Mutating a minibinder against CowN

The target is the N(2)-fixation sustaining protein CowN from Halorhodospira halophila.

Target sequence: MATADHEATGLDCDHAIRRLLRRIDAHIADEPRDSPVRRYLERELGGREGTEADTRLVVHAQINVVRELFERRSDADGLRLLSNIERECC

Starting binder: MSEKLLALVRQIQSLFDGMGDFDPESPRLRFNRAVRVLVFALKAKGDPNDPQIQALREQIIAILKENGKPTDAMSEENFQALVKAARESRQ

All structures and binding effects here are a prediction model's presumably sensible guesses, and none has been measured.

The first mutant carries R36Y and Q91R, and its predicted interaction with the target is essentially unaffected. On binder helix 2, R36 forms a salt bridge with target E86 but sits near the positive target R67. Tyrosine hydrogen-bonds to E86 instead, so lost attraction and relieved repulsion may cancel. Binder position 91 makes no lasting contact either way. The starting design remains the incumbent, the best so far and the parent of the next mutant.

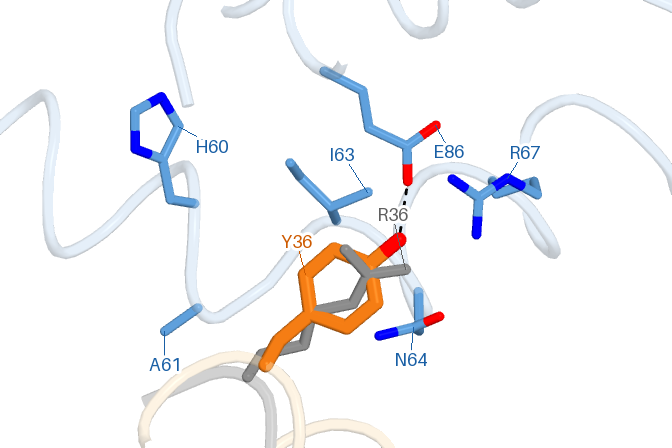
R36Y among target H60, I63, N64, R67 and E86, with the old side chain gray, the new one orange and target residues blue. The close-ups each come from a single predicted structure, whose polar contacts are dashed; the text follows the consensus of the predictions, so the two can differ.

Compared with the incumbent, the binder carrying F40Y shows a probable loss of predicted affinity. Either ring on helix 2 rests against target L57 and H60, and the added hydroxyl bonds to the backbone of target A53. A new hydrogen bond need not pay off, since polar groups give up water to form it. The mutation is dropped.

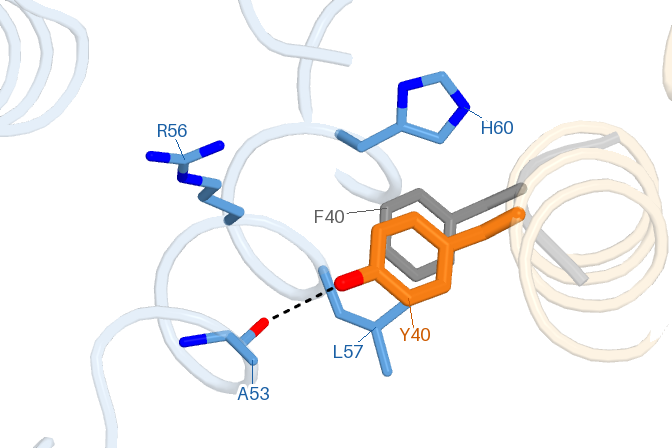
F40Y beside target A53, R56, L57 and H60.

When you put K45R into the binder, predicted affinity falls. Neither side chain at this helix 2 position steadily touches the target. Elsewhere, binder Q13 loses its hydrogen bond to target N64, but the contacts offer no direct explanation. K45 stays.

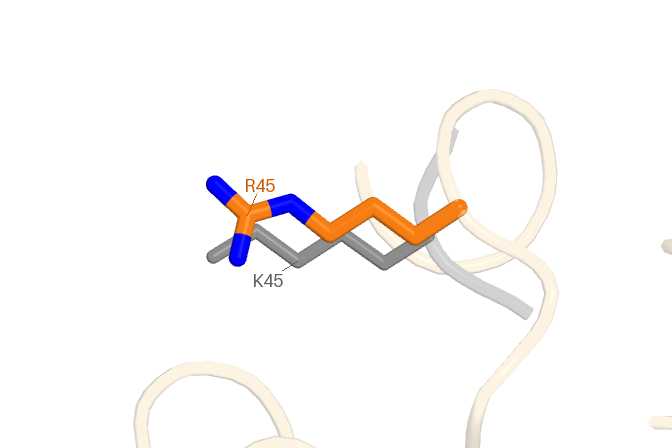
K45R, with no target residue near enough to draw.

The modelled interaction benefits from N32Y, and this mutant becomes the incumbent. Both residues lie against target N64 from helix 2. The aromatic ring may cover that surface more fully, although binder F22 and L29 also shift their contacts.

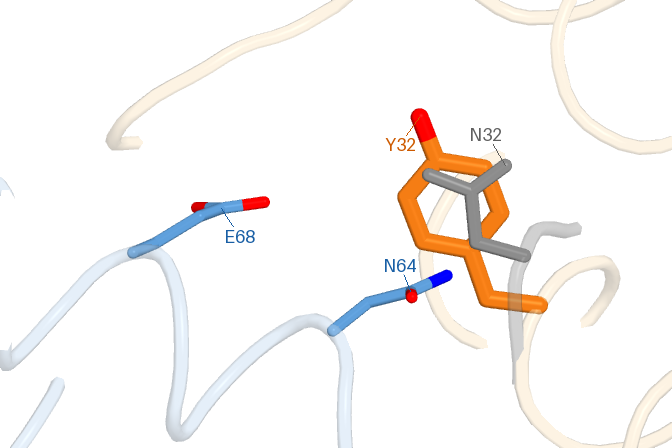
N32Y near target N64 and E68.

Against the new incumbent, the binder carrying A86V loses predicted affinity and is set aside. This helix 4 position has no stable target contact before or after. Valine suits helices less well than alanine, which could matter, but the contacts do not explain the loss.

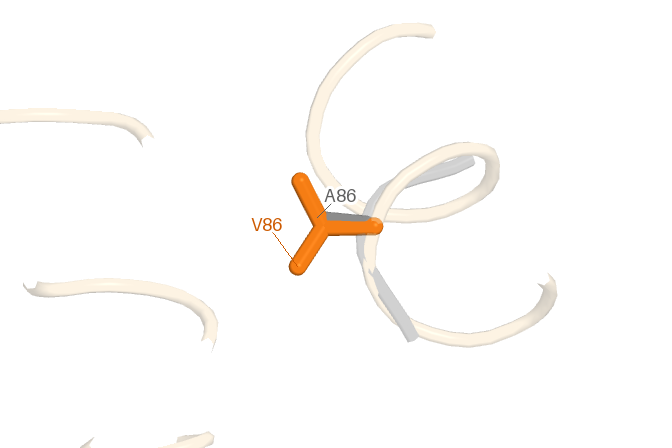
A86V, with no target residue within drawing range.

When you put Y32N and F40L in together, computed affinity falls. Binder N32 still meets target N64, while binder L40 keeps target L57 and H60 but loses R56. Undoing the helpful tyrosine plausibly accounts for some of the decline, so leucine's own effect is unknown. Neither mutation is kept.

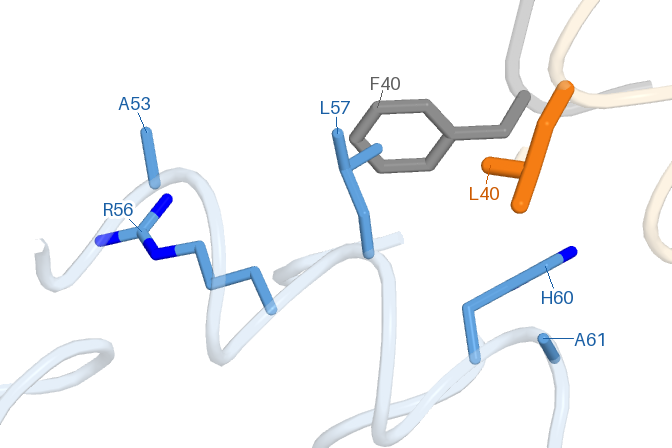
F40L beside target A53, R56, L57, H60 and A61.

The predicted interaction benefits slightly from M19R, which joins the incumbent. Methionine in this binder loop has no regular partner, whereas arginine lies along target E68 and forms a salt bridge with target E71. A positive charge suits that acidic patch, though the gain could also come from replacing methionine. Binder F22 meanwhile loses touch with target E68.

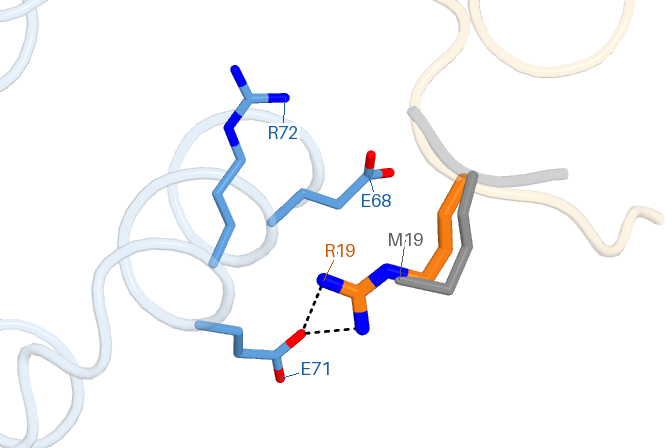
M19R near target E68, E71 and R72.

Relative to the incumbent, the binder carrying P24I shows about the same predicted affinity. Isoleucine retains the loop proline's contacts with target Y40 and R43 and adds target E44. The extra contact may be too peripheral to matter, and P24 stays.

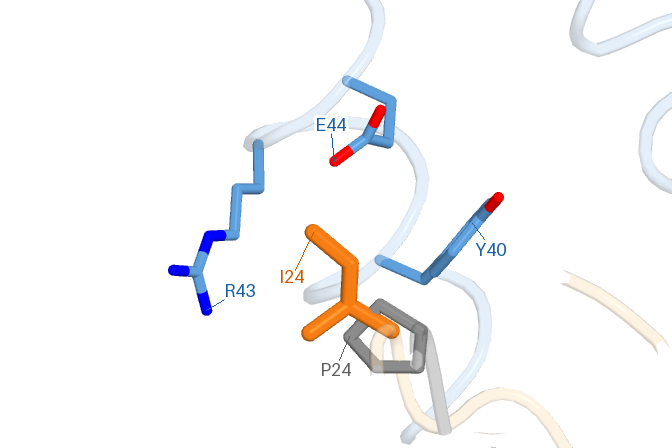
P24I beside target Y40, R43 and E44.

Put E3Y into the binder, and expected affinity holds. On helix 1, a salt bridge to target R87 gives way to a tyrosine leaning on the same arginine. The two interactions seem interchangeable here, and the incumbent keeps E3.

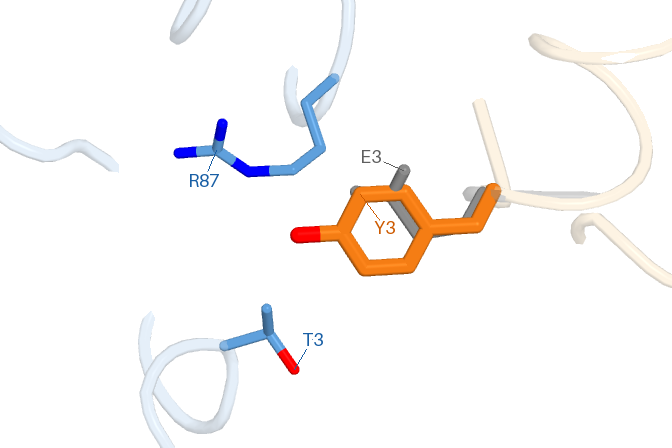
E3Y near target T3 and R87.

The modelled interaction suffers with M1E. Binder M1 makes backbone hydrogen bonds with target E86 and R87 and touches target C90, while glutamate holds no steady contact. Binder R10 also loses its salt bridge to target E86. A negative charge near that acidic residue may dislodge the binder's terminus, so even backbone contacts can depend on the side chain. M1 is retained.

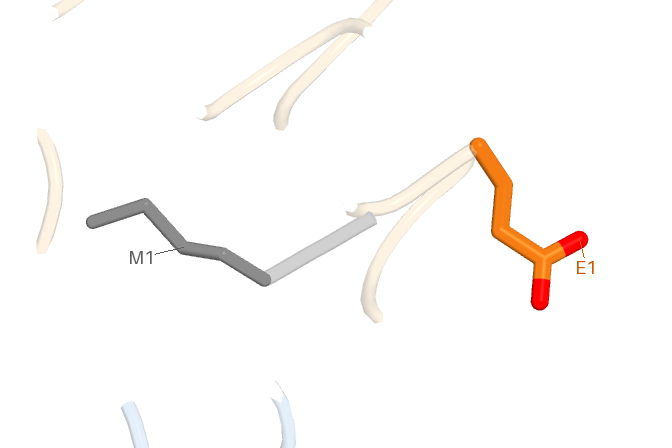
M1E, with the old binder overlaid on the new pose and no target residue close enough to draw.

Compared with the incumbent, the R19P mutant shows no real change in predicted affinity. Proline gives up the contacts with target E68 and E71, while binder F22 picks up target E68, L69 and R72. The arginine's salt bridge thus appears dispensable, perhaps because the loop compensates. R19 stays.

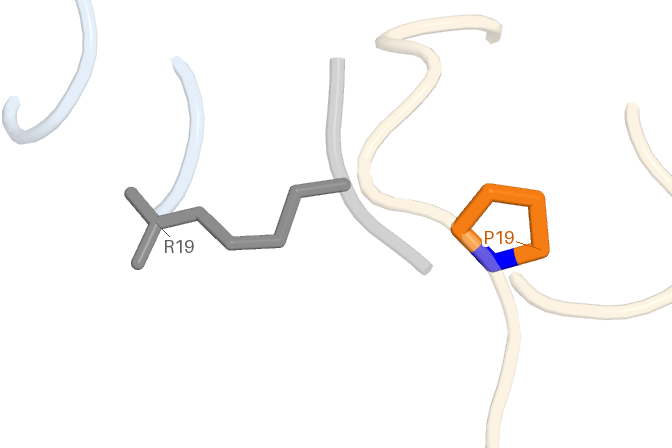
R19P, with the old binder overlaid on the new pose and no target residue within drawing range.

When you introduce R33H, computed affinity holds. On helix 2, arginine hydrogen-bonds to target Y40 and rests on target Q62, whereas histidine only grazes target A61 and Q62. That hydrogen bond apparently contributes little. The incumbent is unchanged.

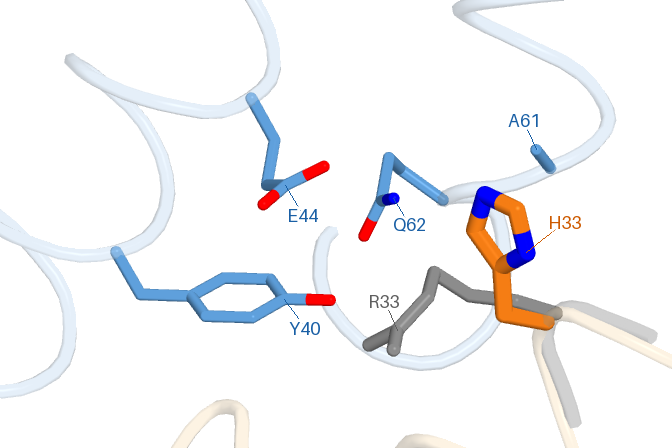
R33H among target Y40, E44, A61 and Q62.

The predicted interaction benefits when R36Y and F40Y come together, and both enter the incumbent. Binder Y36 keeps the contacts with target H60 and I63, lies against target N64 rather than hydrogen-bonding to it, and replaces the salt bridge to target E86 with a hydrogen bond. The like charge beside target R67 is gone. Binder Y40 still covers target L57 and H60 but no longer R56.

Neither mutation can take the credit alone. On the starting design, R36Y alongside Q91R was neutral and F40Y was probably harmful. The two rings, a helical turn apart, may fit better as a pair, or may depend on the Y32 and R19 acquired since.

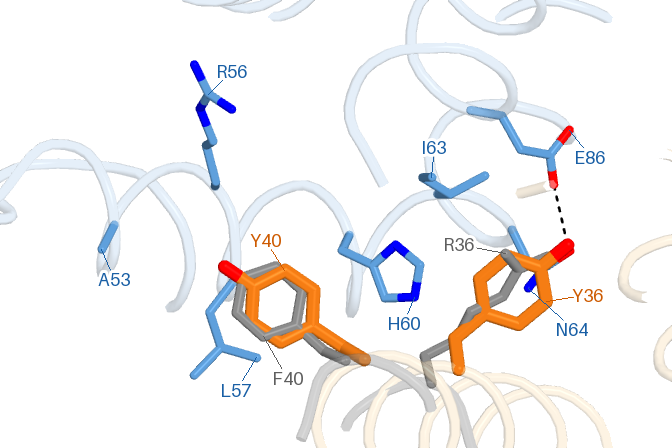
R36Y and F40Y among target L57, H60, I63, N64 and E86.

Against this incumbent, the binder carrying E25D shows a large loss of predicted affinity. The loop glutamate lies across target Y40 and forms a salt bridge with target R43, and aspartate sustains neither contact. The charge is the same but the side chain is one methylene shorter, which suggests that reach matters. E25 is kept.

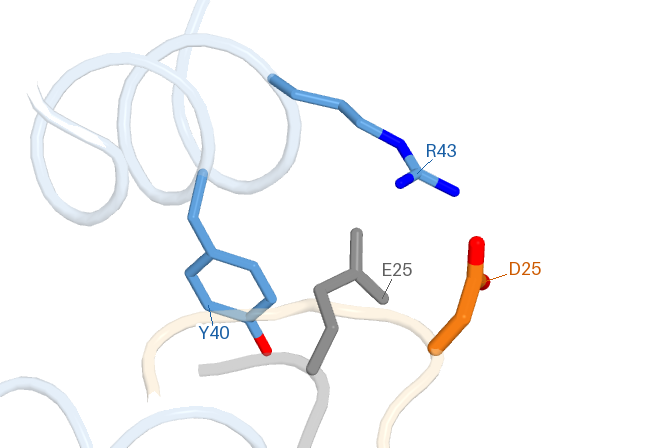
E25D near target Y40 and R43.

When you put Y40V into the binder, predicted affinity falls steeply. The tyrosine spans target L57 and H60, whereas valine merely brushes L57, and the binder adopts a different pose. A short, branched side chain probably cannot fill the space that helps seat helix 2. The mutation is discarded.

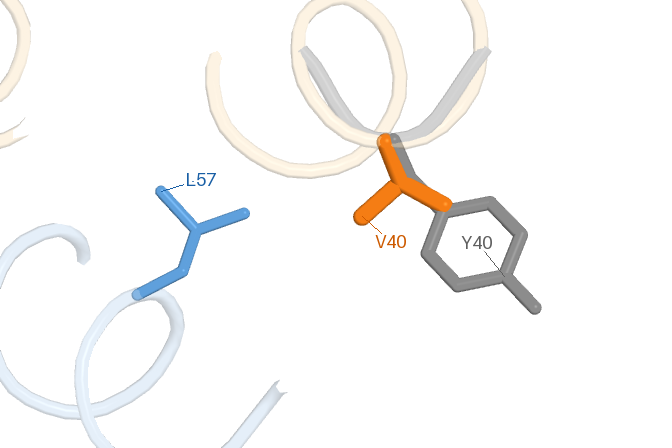
Y40V near target L57, with the old binder overlaid on the new pose.

The best design overall carries M19R, N32Y, R36Y and F40Y. It is predicted to bind far better than the start, and its interface is modelled with confidence.

Final binder: MSEKLLALVRQIQSLFDGRGDFDPESPRLRFYRAVYVLVYALKAKGDPNDPQIQALREQIIAILKENGKPTDAMSEENFQALVKAARESRQ

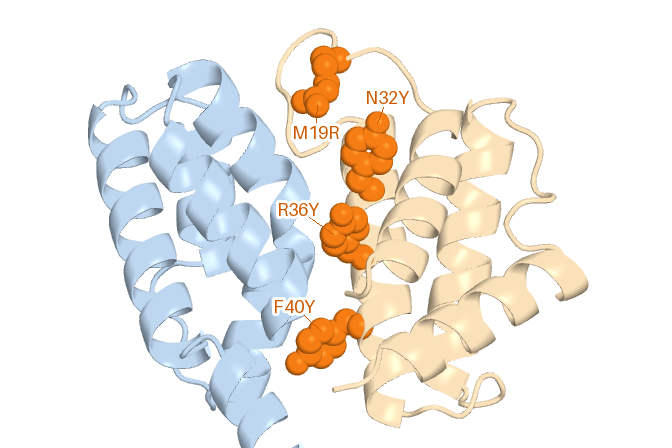
The final complex, with the target pale blue, the binder pale orange and side chains changed from the start shown as orange spheres.

The predictions favor a binder whose helix 2 lays large aromatic side chains along target L57, H60, I63 and N64: tyrosine at binder position 32, and tyrosines at 36 and 40 as a pair. In the preceding loop, they favor a glutamate at 25 that reaches target Y40 and R43. Binder F22 covers target V37, V65 and L69, though no mutant tests its importance. Methionine suits binder position 1, whose backbone pairs with the target's C-terminal end.

Binder positions 3, 19, 24 and 33 tolerate the alternatives tried, with arginine slightly preferred to methionine at 19. The predictions disfavor glutamate at binder position 1, a shortened acid at 25 and a small side chain such as valine at 40, as well as K45R and A86V, even though those two make no steady contact with the target.